# Designing a minibinder against Hfq

The target is the RNA chaperone Hfq from Caballeronia.

Target sequence: MSGNPNDIQANFLEALVREQKIVWVFLVNGIKLTGQLMSFDQYVLALQSPTGVQVVYKSAVSTVSESHAIVKPRTKERPSRDAA

Starting binder sequence: SLSEKEVYDRLMRAINNHMTAIVKLVNAGLSEKEIKKKVKKLAKEMAKIVRDLEVLPEDFEEAFMELFNSYNDFSKEDKKYIKLFAKFALKALN

The predicted pose of the binder on its target:
């Protein structure tokens, strides 16, 4: 049953797909891939970059990280100079 | 109002979408003059998005470089026009 609320992986990946997140996929061989997570199943991730779509086998993945988790601390404290 | 997290997320998506559009232009069989003209138009659209999100030009440049450098599969010609796009966008923000 694919809606199990205790399935941390599925819940995380489903949220990334739903929210159209730009993600980083770190492979066990040290390569970092970037793209939008389009879909996934039990064995693979479909990752879209500006040049195309690639299928990434979950067995090769170490970590999936969403890019918007990086906080830019100085942006909120400075008024926009481009506001007109 | 948008949170800092949501602003960053929208910025990254917008940058990624514009890089995708540039790669399509590069592969469309257009003349160099036509590609450059369309890249300049895309850069002005990007600048408007950056201004609407109230993101500083330097923060846009940092986000752009982070995302651009994260991809390993751009052709030499892709890189040429994506860099030109960033140059035009920064110029439009000043």
């Amino acid at each position: 049953m694919s809606g199990n609320p205790n399935d941390i992986q599925a819940n995380f990946l489903e949220a990334l797909v739903r929210e159209q997140k730009i993600v980083w996929v770190f492979l066990v061989n040290g390569i970092k891939l970037t793209g939008q997570l389009m879909s996934f199943d039990q064995y693979v991730l479909a990752l879209q970059s500006p040049t195309g779509v690639q299928v990434v086998y979950k067995s090769a993945v170490s970590t999936v990280s969403e890019s918007h988790a990086i906080v830019k601390p100085r942006t909120k404290e400075r008024p926009s100079r481009d506001a007109a | 109002s948008l949170s800092e997290k949501e602003v960053y997320d929208r910025l990254m998506r917008a940058i990624n979408n514009h890089m995708t559009a540039i790669v399509k232009l590069v592969n469309a069989g257009l003349s160099e003059k036509e590609i450059k003209k369309k890249v300049k138009k895309l850069a002005k659209e990007m600048a408007k998005i950056v201004r609407d999100l109230e993101v500083l030009p330097e923060d846009f440049e940092e986000a752009f470089m982070e995302l651009f450098n994260s991809y390993n599969d751009f052709s030499k010609e892709d890189k040429k026009y994506i860099k030109l796009f960033a140059k035009f966008a920064l110029k439009a923000l000043n």

All structures and binding effects described here are computed, and would need experiments to confirm them.

## Y8G/L56W

Binder Tyr8, in helix 1, rests against Hfq Lys72, while loop residue Leu56 grazes Hfq Arg78 and Ser80. Y8G/L56W is predicted to strengthen binding and becomes the template, the design on which further mutations are made. The pose shifts: Trp56 lies against Hfq Lys72, Arg74, Glu77, Arg78 and Pro79, and binder Asp59 hydrogen-bonds to the Lys72 backbone. The broad indole probably suits these long side chains, though removing the tyrosine may also contribute.

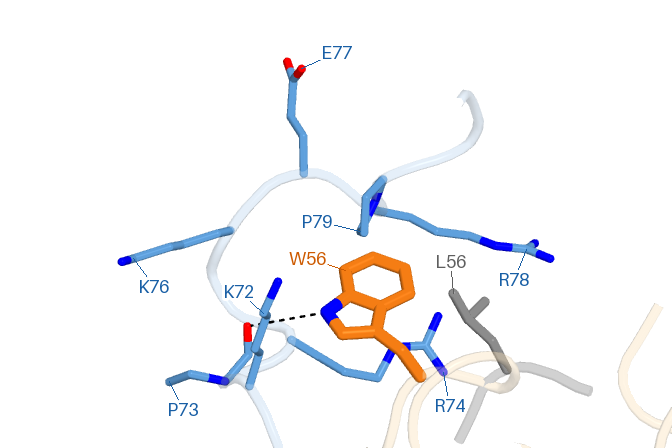
L56W beside Hfq Lys72, Arg74, Arg78 and Pro79, with the old side chain gray, the new one orange and target residues blue. Only one of the repeated predictions is pictured each time, with dashes for its possible hydrogen bonds; some don't hold up in repeat predictions, and the text doesn't count them.

## K5S/D9S/A63N

In binder helix 1, Lys5 pairs with Hfq Glu66 near the like-charged Lys21, which forms a salt bridge with binder Asp9. Ala63, in helix 3, brushes Hfq Ala69. Together the mutations are predicted to strengthen binding, and all are kept. Ser5 has no stable contact, Ser9 hydrogen-bonds to Lys21, and Asn63 bonds to the backbone of Hfq Ile70. That backbone bond and reduced charge repulsion may both help.

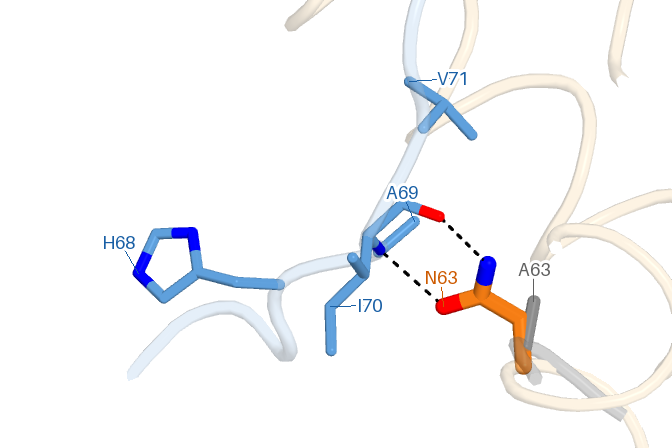
A63N beside Hfq His68, Ala69, Ile70 and Val71.

## F74D

The binder's loop residue Phe74 covers Hfq Pro50 and Thr51. Aspartate here is predicted to weaken binding, so the template stands. Asp74 makes no lasting contact, and binder Asp73 loses its hydrogen bond to Thr51. A small, charged group is presumably a poor substitute for a ring against proline.

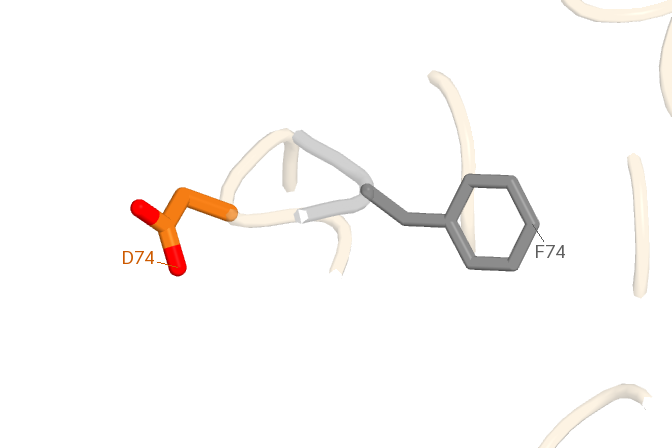
F74D, with the old binder overlaid on the new pose and no Hfq residue near enough to draw.

## D78S

Asp78, in binder helix 4, only skims Hfq Thr51. D78S leaves predicted binding about the same and is not adopted. The serine has no steady partner, suggesting that this peripheral position contributes little.

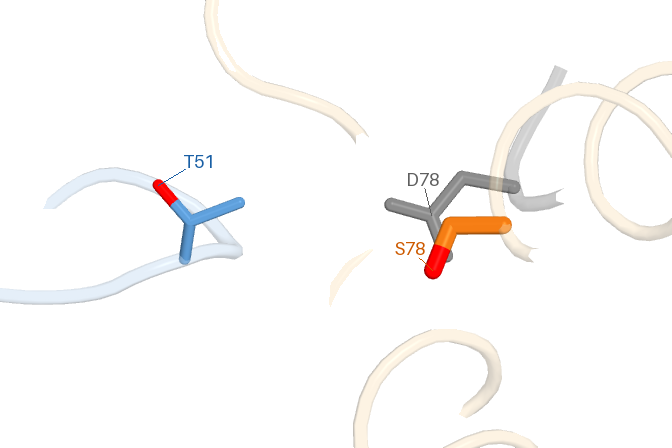
D78S near Hfq Thr51.

## M12F/E54Q/N63L

Binder Met12 in helix 1 touches Hfq Ala69, loop residue Glu54 meets Hfq Arg74, and Asn63 bonds to the Hfq Ile70 backbone. This variant is predicted to weaken binding and is dropped. Phe12 adds contact with Hfq Ser67 and Gln54 makes a backbone bond with Arg74, but leucine cannot replace the bond to Ile70, and binder Asp59 releases Hfq Lys72. These polar losses may outweigh the gains.

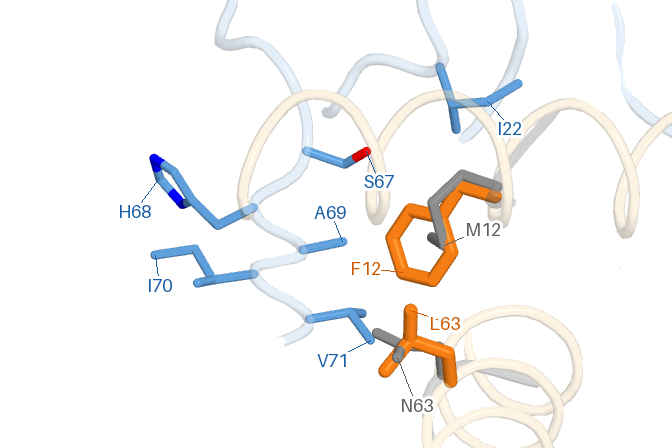
N63L and M12F with Hfq Ile22 and Ser67 through Val71.

## S70K

Ser70, in binder helix 3, hydrogen-bonds to Hfq Thr34. S70K is predicted to weaken binding, and serine stays. The lysine lies along Hfq Trp24 and Thr34 and bonds to Hfq Ser67, so the contacts alone do not explain the decline. Partly burying its charge may be costly.

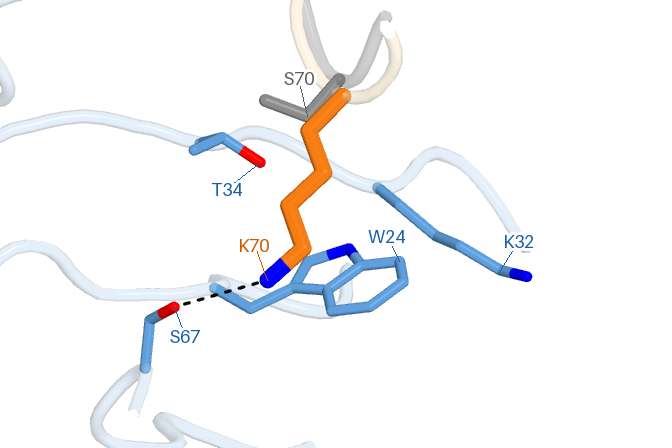
S70K among Hfq Trp24, Lys32, Thr34 and Ser67.

## E4I/T20R/E66Y

In binder helix 1, Glu4 touches Hfq Pro73 and Thr20 touches Hfq Pro50; the binder's Glu66, in helix 3, grazes Hfq Trp24 and His68. Predicted binding hardly changes, and the template is retained. Ile4 and Arg20 keep the proline contacts, Arg20 bonds to Hfq Gln48, and Tyr66 settles against Trp24. The additions bring no evident net benefit.

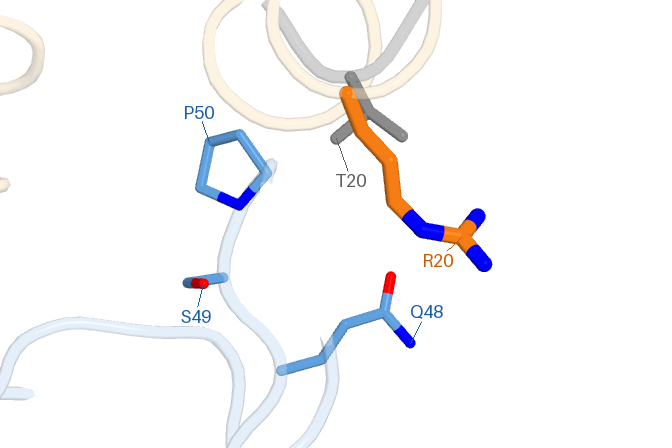
T20R beside Hfq Gln48, Ser49 and Pro50.

## T20S/D73P

Binder Thr20 sits against Hfq Pro50, and loop residue Asp73 hydrogen-bonds to Hfq Thr51. The pair of mutations is predicted to have little effect on binding and is not kept. Both new residues make only glancing contact, while binder Ser9 gains a bond to Hfq Glu66. The lost contacts may be dispensable, or offset elsewhere.

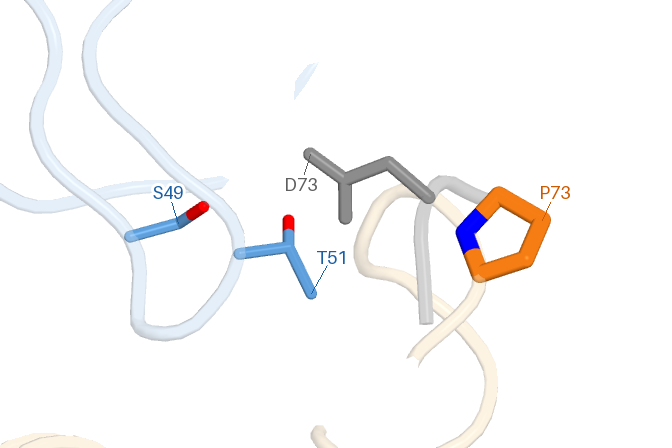
D73P near Hfq Ser49 and Thr51.

## N16F

Asn16, in binder helix 1, contacts Hfq Ile22. Phenylalanine is predicted to strengthen binding, and N16F joins the template. Its ring spans Hfq Ile22, Gly35, Gln36, Ser49 and Pro50, probably burying surface that the small amide leaves open. Binder Gly8 also gains a backbone hydrogen bond with Hfq Ala69, while binder Ser9 switches from Hfq Lys21 to Glu66 and binder Ser70 leaves Hfq Thr34.

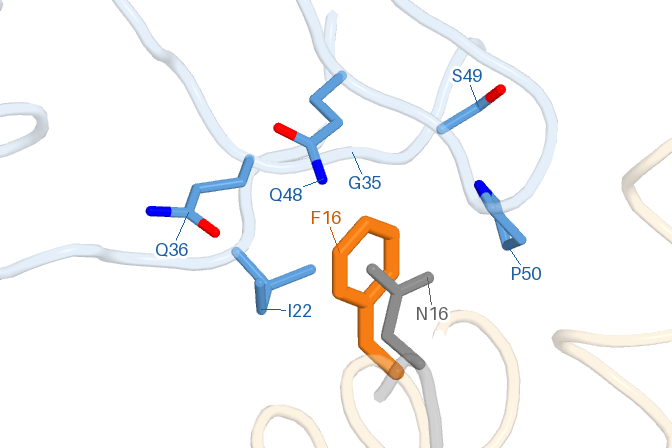
N16F with Hfq Ile22, Gly35, Gln36, Ser49 and Pro50.

## S9H/M12L/E61L

Binder Ser9 bonds to Hfq Glu66, Met12 nestles among Hfq Ile22, His68 and Ala69, and Glu61 in helix 3 has no stable target contact. The variant is predicted to weaken binding greatly and is discarded. His9 meets Hfq Lys21 instead, Leu12 retains only Ala69, and Leu61 remains unengaged. Binder Gly8 loses its backbone bond too, suggesting that helix 1 sits less snugly, though no single mutation can be blamed.

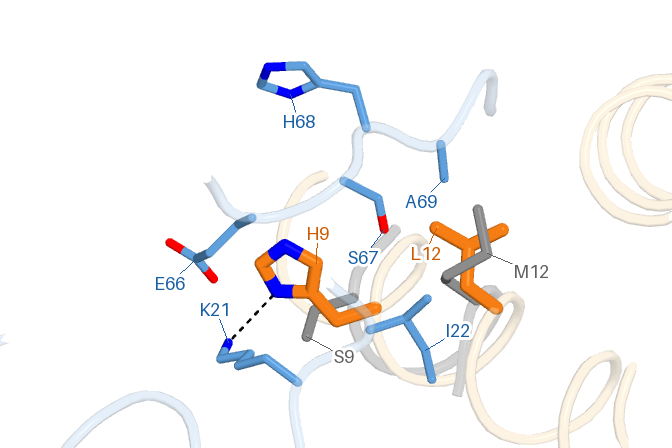
M12L and S9H with Hfq Lys21, Ile22 and Glu66 through Ala69.

## D59S/M65F/Y71H

In binder helix 3, Asp59 bonds to the Hfq Lys72 backbone, while Met65 lacks a steady partner. Loop residue Tyr71 bonds to the Hfq Thr34 backbone and covers Hfq Ser49 and Pro50. These mutations are predicted to weaken binding, and none is kept. Both backbone bonds disappear, a plausible cause; His71 bonds to Hfq Thr51 instead, and Phe65 adds no contact.

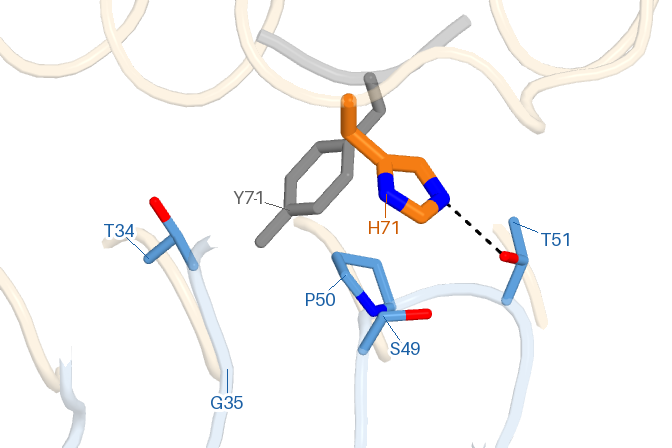
Y71H with Hfq Thr34, Ser49, Pro50 and Thr51.

## N63F

Binder Asn63 touches Hfq Ala69 and bonds to the Ile70 backbone. Alone, N63F is predicted to weaken binding, so asparagine remains. The ring contacts Hfq Ala69 and Val71 but cannot supply that hydrogen bond, and binder Gly8 and Asp59 lose theirs. As with leucine, nonpolar contact seems a poor exchange for bonding to the backbone.

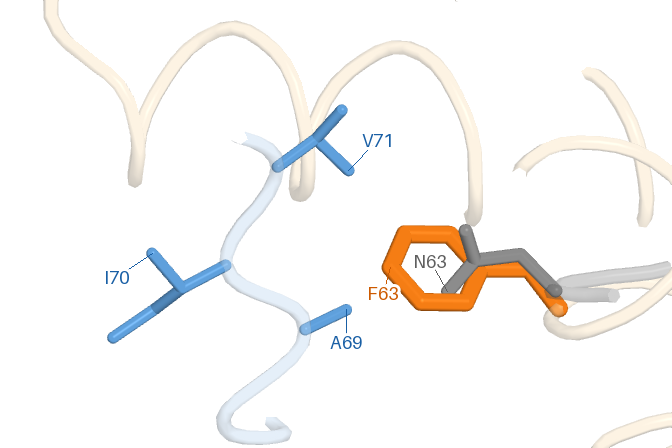
N63F beside Hfq Ala69, Ile70 and Val71.

## V55P/Y71F

Binder loop residue Val55 touches Hfq Val71, while binder Tyr71 bonds to the Hfq Thr34 backbone. Mutating both is predicted to weaken binding, leaving the template unchanged. Pro55 and Phe71 preserve the packing, but the Thr34 bond is gone. The missing hydroxyl may be responsible, although proline could also strain its loop.

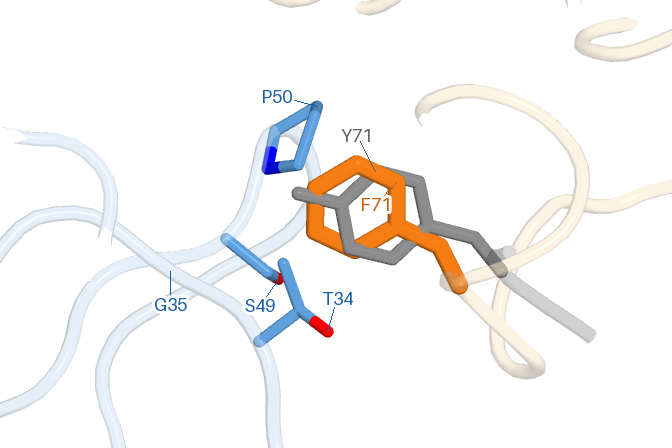
Y71F with Hfq Thr34, Gly35, Ser49 and Pro50.

## R13K/M19I

In binder helix 1, Arg13 bonds to the Hfq Glu19 backbone and touches Hfq Ile22, while Met19 meets Hfq Pro50. No appreciable change in binding is predicted, and the variant is set aside. Lys13 trades the bond for contact with Hfq Gln20, while Ile22 and Pro50 stay covered, which apparently suffices.

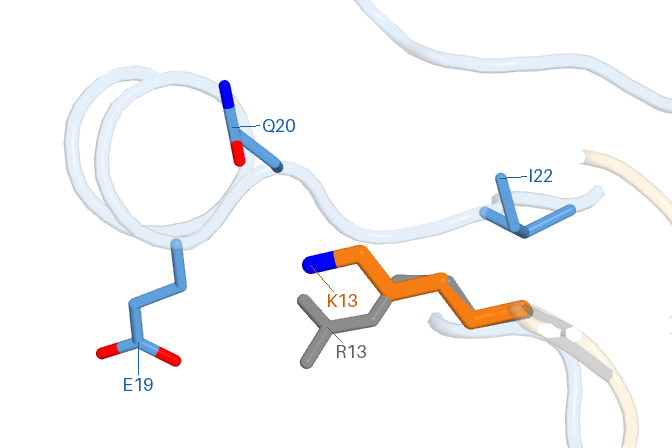
R13K beside Hfq Glu19, Gln20 and Ile22.

## S5D/E61D

Binder Ser5 grazes Hfq His68, and Glu61 has no lasting target contact. With aspartate at both, predicted binding is essentially unchanged, and the template stands. Neither gains a partner, consistent with peripheral roles, and binder Glu58 loses its salt bridge to Hfq Arg78 without evident cost.

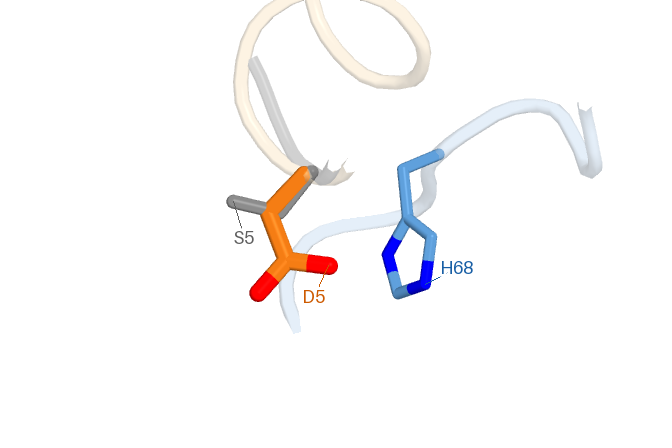
S5D near Hfq His68.

## T20V/Y71M

Binder Thr20 contacts Hfq Pro50, and binder Tyr71 engages Hfq Thr34, Ser49 and Pro50. The combination is predicted to weaken binding and is not adopted. Val20 keeps its contact, but Met71 loses Ser49 and the Thr34 backbone bond. Since other variants tolerate changes at position 20, losing tyrosine is the likelier cause.

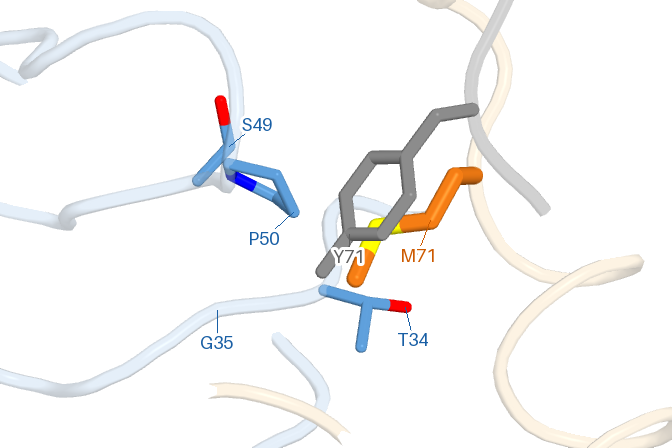
Y71M with Hfq Thr34, Gly35, Ser49 and Pro50.

## What Hfq asks of a binder

The best design carries K5S/Y8G/D9S/N16F/L56W/A63N and is predicted to bind far more strongly than the starting binder, with a confidently modelled interface.

Final binder sequence: SLSESEVGSRLMRAIFNHMTAIVKLVNAGLSEKEIKKKVKKLAKEMAKIVRDLEVWPEDFEENFMELFNSYNDFSKEDKKYIKLFAKFALKALN

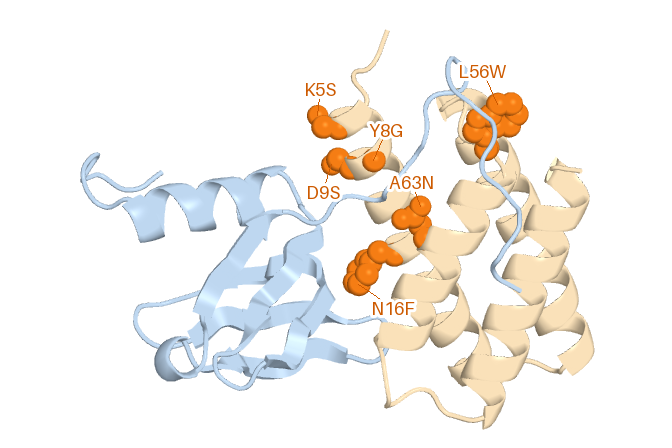
The final complex, with Hfq pale blue, the binder pale orange and mutated side chains as orange spheres.

The predictions favor aromatic binder residues around Hfq Pro50: phenylalanine at 16 and 74, and tyrosine at 71, which also bonds to the Hfq Thr34 backbone. Along the Hfq loop from Ala69 to Pro79, they favor hydrogen bonds to the target's backbone from binder Gly8, Asp59 and Asn63, with Trp56 against the basic side chains. A small Ser9 and flexible Met12 also appear suitable, although, like positions 8, 56, 59 and 71, they are tested only in combinations.

The predictions argue against aspartate at binder position 74, lysine at 70, bulky nonpolar residues at 63, and replacing Tyr71. Above all, they discourage adding surface contact at the expense of hydrogen bonds to the backbone of the Hfq loop.